Nanobody variants against Glutaredoxin.1/MT3292

The target is Glutaredoxin.1/MT3292, from Actinomycetes: MGEREVVVYWRPGCPFCWRLRTGLRRRGLPTKEVNIWSDPDAAAVVRSVAGGHETVPTVVVGDLAMVNPTAGQVVNAVRAHAPELLARSSNGGWWTVLRSRLGAR

The starting nanobody, numbered sequentially along its chain, is: QVQLVETGGGLVQPGGSLRLSCTASGFEFSKYISTWYRQAPGKQRELVAVILGKENITNYTDSVRGRFTISRDNTKNMVYLQMNSLKPEDTAVYYCNVVNNSSWGQGTQVTVSS

Predicted complex (target, then binder):
């Protein structure tokens, strides 16, 4: 078990999954993408955190699970719970700007 | 590779209880979503329980809900599965793991004889 990863659970044909994966790539956040249709153990994890359904996209960061999050919500969770992952991203500036807008209230 | 060791299995009568333990080397359970799975002969491995988050949020497969309890002790780096009101259909090899780890321990056999 190496460093914590941002794990994105997805399936083929899922538009929300495509939107999230694209949004995270644009923000430069490294992720591990897991196709639940080809991984029954992963599908079971998703069901366990998503109220018994195989709801995707679902994102796991270490000890946290997020069901159908936006890219911004994933970024905010990483900033709060696994900030070391931001140091690996060349787009670290996105995190600062995005967090200021989302948390400006 | 992660090293996971399951203990506490055995033979029990229906209605009995067992407490399974899971130890790990090379990582801390508190940093990951922890799981218990089981596999009966000829069947697909099934998730039994999960525990996650700082509040130790738990969830269970329907067939064990109300009878099994997952817990963890972060100071000892251990995860547990308390199994009560055991039934013959609970007979399986039980495995602990954490999410996103592809390596499995040898598991611990639980046998509930009718």
């Amino acid at each position: 078990m190496g460093e914590r990863e941002v794990v994105v659970y997805w399936r083929p044909g899922c538009p929300f999954c495509w939107r999230l994966r694209t949004g995270l790539r644009r923000r430069g956040l490294p992720t591990k993408e897991v196709n639940i249709w080809s991984d029954p153990d992963a599908a079971a994890v998703v069901r366990s955190v998503a109220g018994g359904h195989e709801t995707v996209p679902t994102v796991v960061v270490g000890d946290l699970a997020m069901v159908n999050p936006t890219a911004g919500q994933v970024v905010n969770a990483v900033r709060a719970h696994a900030p070391e992952l931001l140091a690996r991203s060349s787009n670290g500036g996105w995190w600062t700007v995005l967090r200021s807008r989302l948390g400006a209230r | 590779q992660v090293q996971l060791v399951e203990t506490g299995g055995g033979l029990v009568q229906p209605g009995g209880s067992l407490r399974l333990s899971c130890t790990a080397s090379g990582f801390e359970f508190s940093k990951y979503i922890s799981t218990w799975y089981r596999q009966a002969p000829g069947k697909q491995r099934e998730l039994v329980a999960v525990i996650l988050g700082k509040e130790n949020i738990t969830n269970y497969t329907d067939s064990v809900r109300g009878r099994f309890t997952i817990s963890r002790d972060n100071t000892k780096n251990m995860v547990y599965l308390q199994m009560n009101s055991l039934k013959p259909e609970d007979t399986a090899v039980y495995y602990c793991n954490v999410v996103n780890n592809s390596s499995w321990g040898q598991g611990t056999q639980v046998t509930v004889s009718s």

Every structure and effect described here is computed, and none rests on a binding measurement.

The first variant, I51H in CDR2, is predicted to weaken binding relative to the starting design, which remains the reference. The binder's I51 only grazes target D63, and histidine makes no lasting contact at all. More is lost nearby: binder G53 gives up its hydrogen bonds to D63, and framework R72 its salt bridge to the same residue. The isoleucine may therefore help position its neighbours.

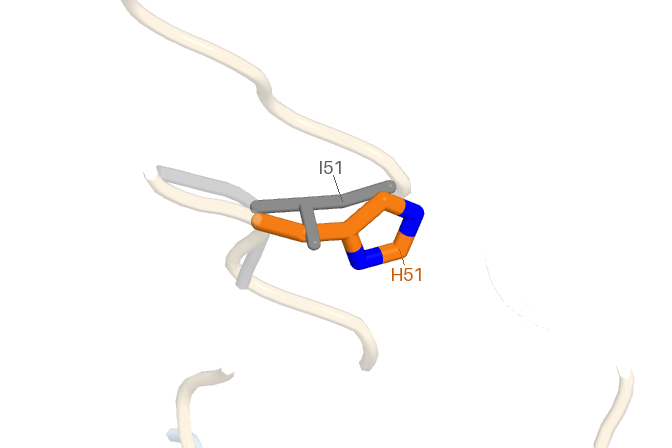
The I51H swap, with the old side chain in gray and the new in orange; target residues, blue in other close-ups, are too distant to be drawn. These views use one predicted model apiece and draw its polar contacts as dashes; a bond that most other predictions lack is treated as absent in the text.

In CDR3, S102N is predicted to be neutral. Serine has no stable contact with the target, and the longer asparagine just reaches target K32. So light a touch apparently adds little, and the reference keeps its serine.

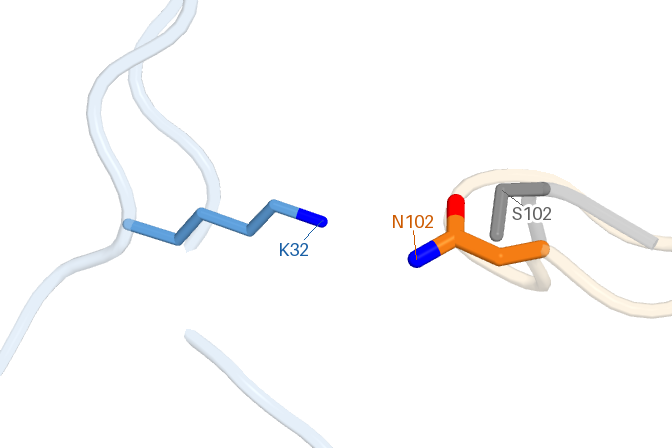
The S102N swap beside target K32.

G53D, in CDR2, is predicted to be strongly deleterious. The glycine hydrogen-bonds to target D63 through its backbone, including a bond between the two main chains, whereas the aspartate variant cannot be placed reliably on the target. A side chain could crowd this close approach, and a negative one could also repel D63.

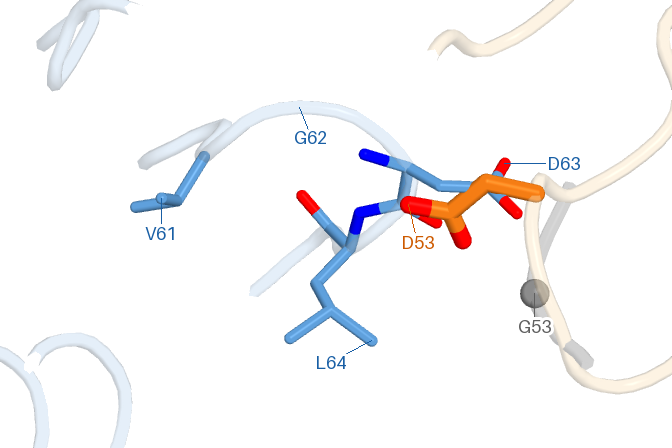
G53D overlaid on the reference pose, with target V61, G62, D63 and L64.

The CDR3 swap N100K is predicted to weaken binding greatly. In the reference, N100 hydrogen-bonds to target E5 and K32 and rests against V7 and K32. With lysine, no dependable binding arrangement emerges. Lysine cannot accept hydrogen bonds as an amide does, and it would bring a positive charge near target K32, either of which might account for the loss.

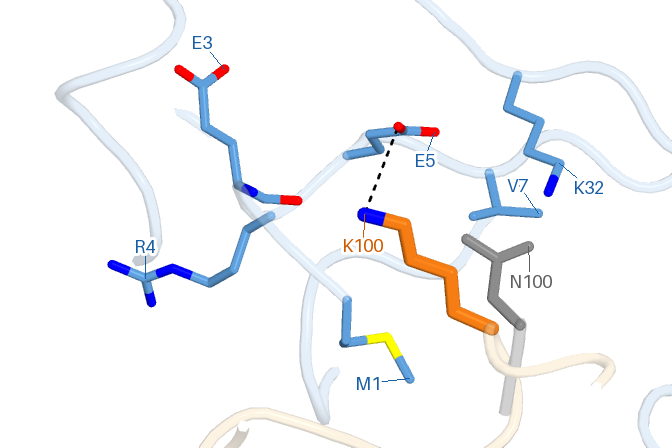
N100K among target M1, E3, R4, E5, V7 and K32.

Histidine at the same position, N100H, is also predicted to be deleterious, though less severely. The placement of the binder is again uncertain. Histidine can both donate and accept hydrogen bonds, but its rigid ring may not present them to target E5 and K32 as the small amide does.

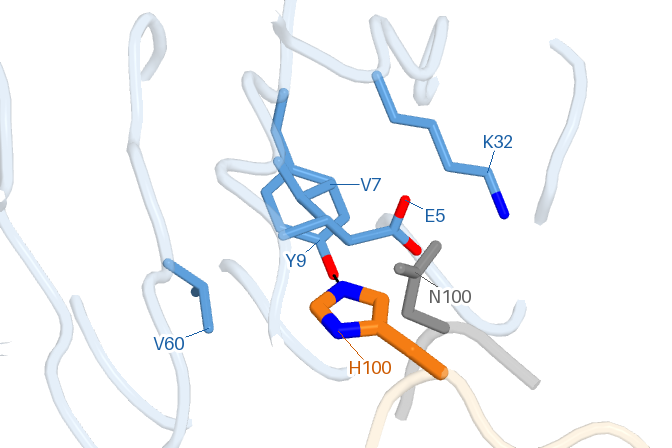
N100H with target E5, V7, Y9, K32 and V60.

Y32G, in CDR1, is predicted to weaken binding sharply. The tyrosine lies against M1 and R4 at the target's N-terminus, where a broad ring suits both the methionine and the long arginine side chain. Glycine removes that surface and may loosen the loop as well, and the variant has no well-defined position on the target.

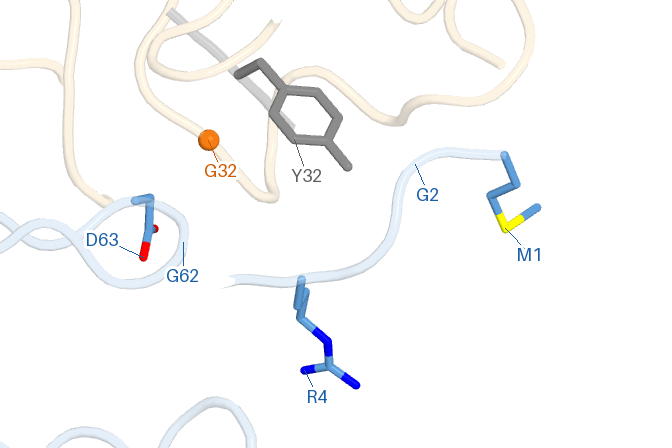
Y32G near target M1, G2, R4, G62 and D63.

Next door, I33P is predicted to be highly deleterious. The binder's I33 sets its side chain against target V60 and D63 while its backbone hydrogen-bonds to that of G62. The proline variant yields no trustworthy complex. Proline lacks a backbone NH, restricts the shape of the loop and has less hydrophobic reach, so it could disturb both kinds of contact.

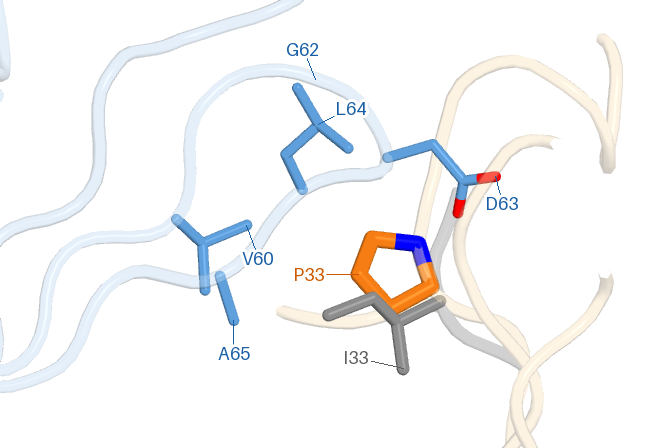
I33P facing target V60, G62, D63, L64 and A65.

V50A, in CDR2, is predicted to weaken binding by a wide margin. The valine sits against S48 in a target helix, and with alanine the binder no longer docks convincingly. A single methyl group is probably too small to fill the space between the two proteins.

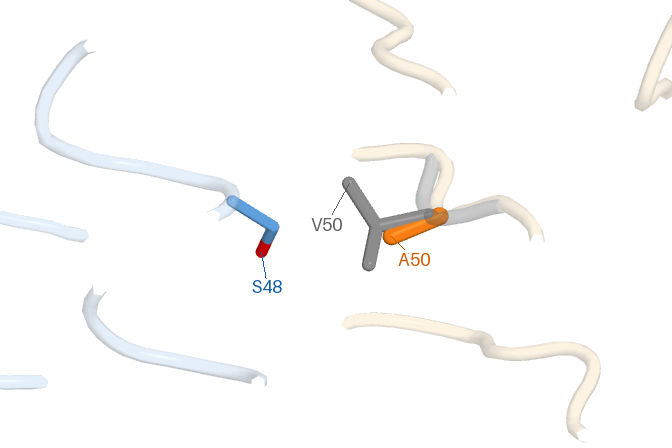
V50A overlaid on the reference pose, beside target S48.

V50L is predicted to strengthen binding, and this variant becomes the reference. Leucine keeps the contact with target S48, and the binder's V99 in CDR3 gains one with target V60. Taken with the alanine result, this suggests that more hydrophobic bulk at position 50 helps seat the binder, with effects that extend to another loop.

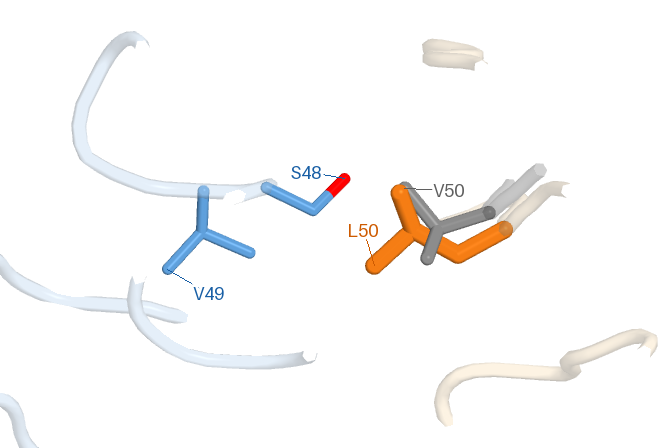
V50L beside target S48 and V49.

On that background, L52I in CDR2 is predicted to be deleterious and is not kept. Leucine brushes target D63 and A65, while isoleucine brushes V49 and D63. The adjacent binder G53 loses its main-chain hydrogen bond to the backbone of D63, which may matter more than the exchange of faint side-chain contacts.

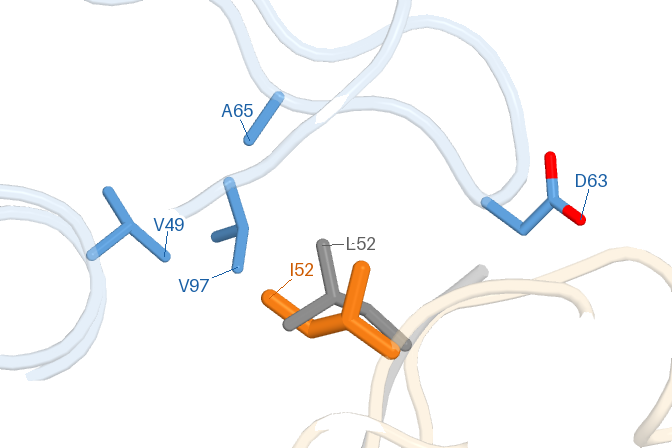
L52I with target V49, D63, A65 and V97.

I33T, in CDR1, is predicted to weaken binding substantially. Threonine hydrogen-bonds to the backbone of target G62, but the isoleucine's packing against V60 and D63 disappears. The binder also shifts, and its L50 comes away from target S48. The polar contacts seem a poor trade for a nonpolar side chain covering V60.

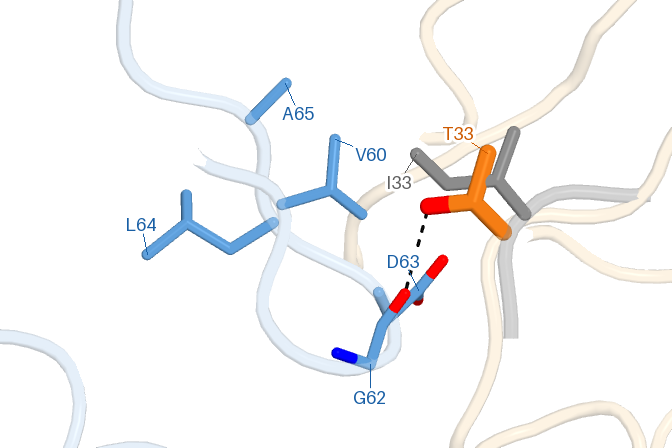
I33T facing target V60, G62, D63, L64 and A65.

The CDR3 swap N100Q is predicted to be beneficial and joins V50L in the reference. Asparagine hydrogen-bonds to target E5 and K32 and touches V7. Glutamine instead lies along target M1, R4 and E5, hydrogen-bonds to the backbone of E3 and E5, and uses its own backbone to bond to K32. Binder F27 also comes into contact with M1. An extra methylene appears to carry the amide within reach of the target's N-terminal backbone. Length alone is unlikely to be the reason, given how lysine fares.

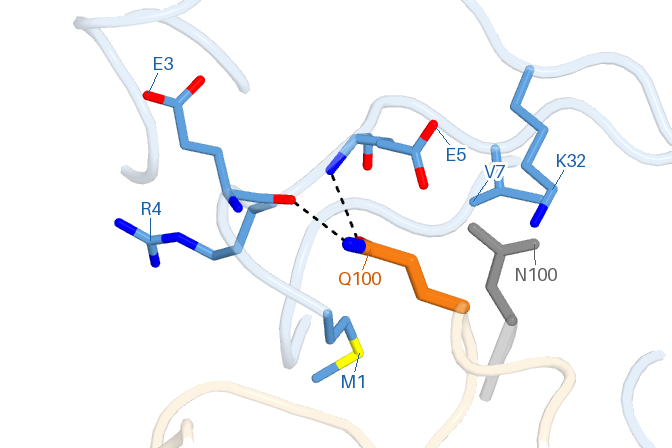
N100Q among target M1, E3, R4, E5, V7 and K32.

Repeated on this new reference, Y32G is again predicted to be strongly deleterious. The ring's contacts with target M1 and R4 give way to a marginal approach to G62 and D63. Binder V2 and F27 both lose M1, and binder K31 loses its backbone hydrogen bond to D63. A new contact between binder W104 and target D41 does not compensate. The tyrosine seems to organize a whole cluster of contacts around it.

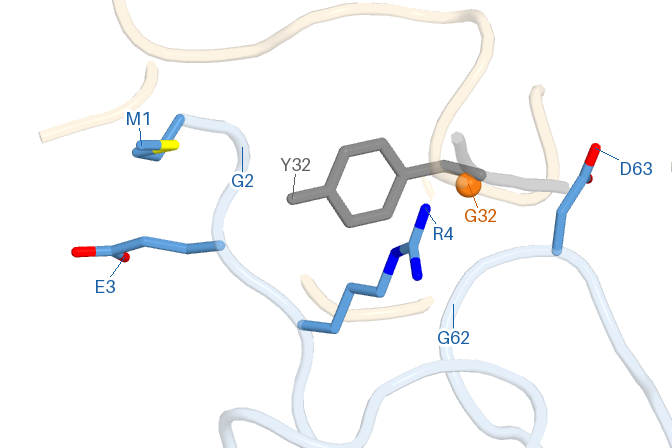
Y32G near target M1, G2, E3, R4, G62 and D63.

I57K, in CDR2, is predicted to strengthen binding and is carried forward with V50L and N100Q. Neither isoleucine nor lysine holds a persistent contact with the target, so the contacts do not explain the gain. A positive charge might complement the acidic residues of the site, but that is conjecture.

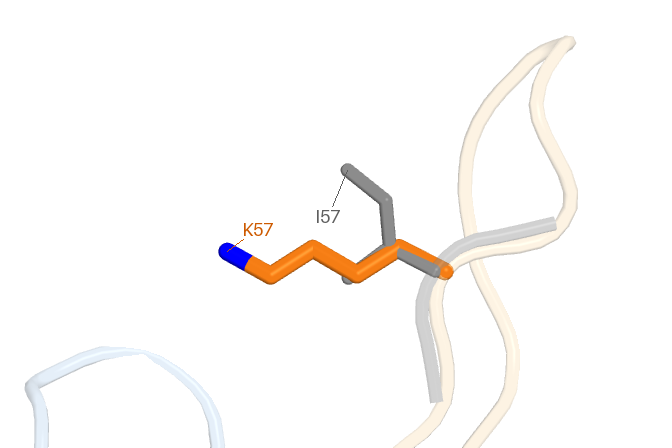
I57K, with no target residue near enough to be drawn.

I51K is predicted to leave binding about the same, and the reference retains isoleucine. The slight contact of this CDR2 residue with target D63 vanishes, as do a hydrogen bond from binder G53 and the salt bridge from R72 to that aspartate. Meanwhile binder N59 gains a hydrogen bond to target S48, and Q100 gains contact with V7. These changes may offset one another. Both histidine and lysine at position 51 thus disturb the bonds around D63, although the net outcomes differ.

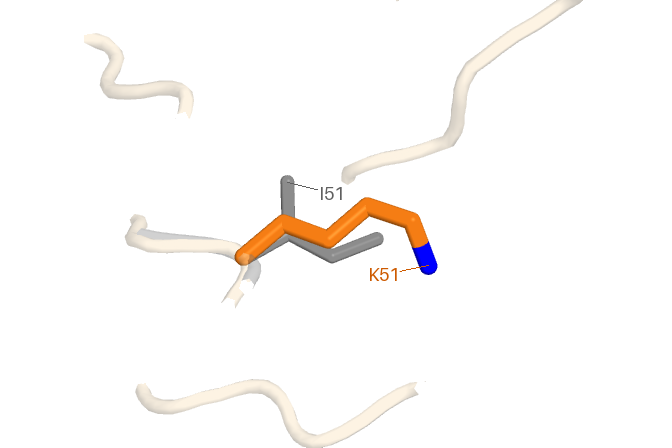
I51K, with no target residue within drawing range.

N59T, also in CDR2, is predicted to be neutral and is not adopted. Asparagine hydrogen-bonds to the backbone of target S48, and threonine makes a hydrogen bond of its own to that serine. Either small polar side chain seems adequate at this part of the helix.

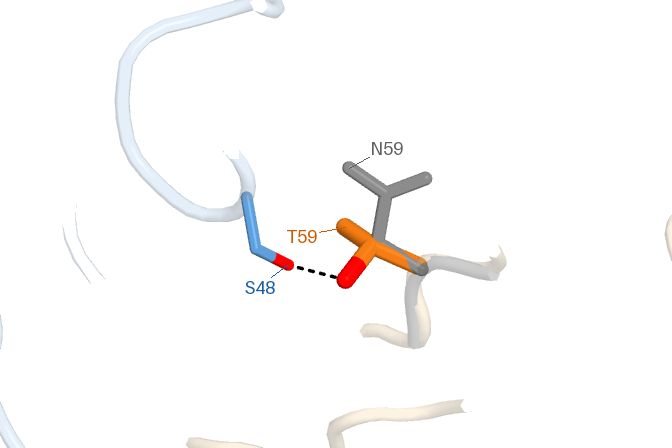
N59T beside target S48.

Applied to the current reference, L52I is predicted to be neutral, and leucine stays. Its glancing contacts with target D63 and A65 are replaced by firmer packing of isoleucine on A65. This time binder G53 keeps its main-chain bond to D63, which may be why the earlier penalty does not recur. The effect of a conservative swap can depend on the rest of the sequence.

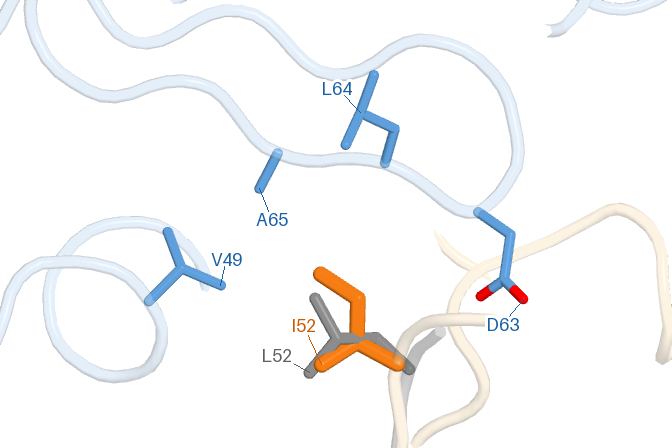
L52I with target V49, D63, L64 and A65.

The reversion L50V is predicted to weaken binding greatly. In the current reference the leucine rests on target V49, and restoring valine leaves the binder without a reliable placement. Valine does support a defined complex in the starting design, so the later swaps may have made the binder more dependent on the reach of leucine.

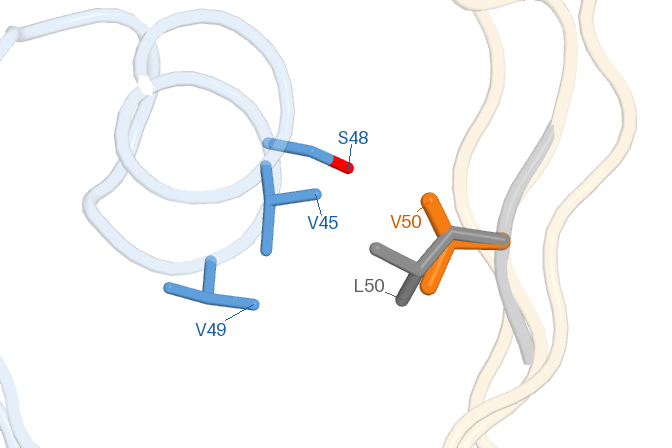
L50V overlaid on the reference pose, with target V45, S48 and V49.

The best design overall is V50L+I57K+N100Q, which has a confidently modelled interface and is predicted to bind far better than the start: QVQLVETGGGLVQPGGSLRLSCTASGFEFSKYISTWYRQAPGKQRELVALILGKENKTNYTDSVRGRFTISRDNTKNMVYLQMNSLKPEDTAVYYCNVVQNSSWGQGTQVTVSS

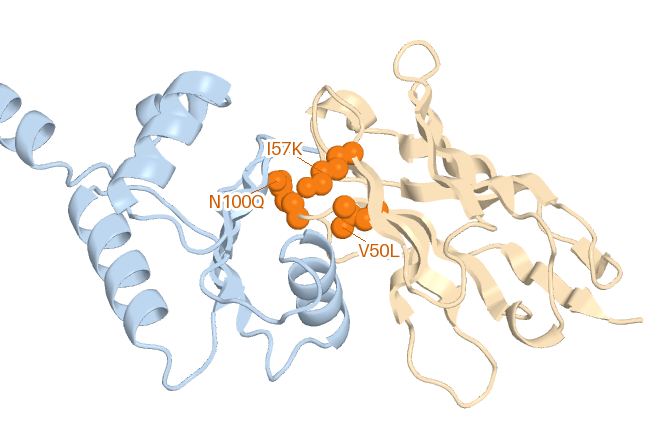
The final complex, with the target in pale blue, the binder in pale orange and the side chains of L50, K57 and Q100 as orange spheres.

The predictions favor a binder that engages three parts of this target together. At the target's N-terminus, they favor tyrosine at binder position 32 against M1 and R4, and a neutral amide at position 100, preferably glutamine, which reaches the backbone of E3 and E5. Binder V2, F27, V98 and N101 complete the packing around M1, though no swap tests them.

Around target V60, G62 and D63, the preference is for close backbone pairing supported by hydrophobic contact. That means isoleucine at binder position 33 and glycine at 53, with the backbone of binder K31 and the positive charge of R72 also engaging D63. None of the replacements tried improves on binder I51 or L52, and changes there can disrupt these bonds.

Along the target helix from D41 to V49, the predictions favor leucine at binder position 50 and accept asparagine or threonine at 59. Binder Y37, R45, L47 and V99 supply further, untested contacts. Away from direct contact, lysine is preferred to isoleucine at binder position 57. The choices predicted to be most damaging in the binder are glycine at 32, proline or threonine at 33, a smaller side chain at 50, aspartate at 53 and lysine at 100, with histidine at 51 or 100 also best avoided.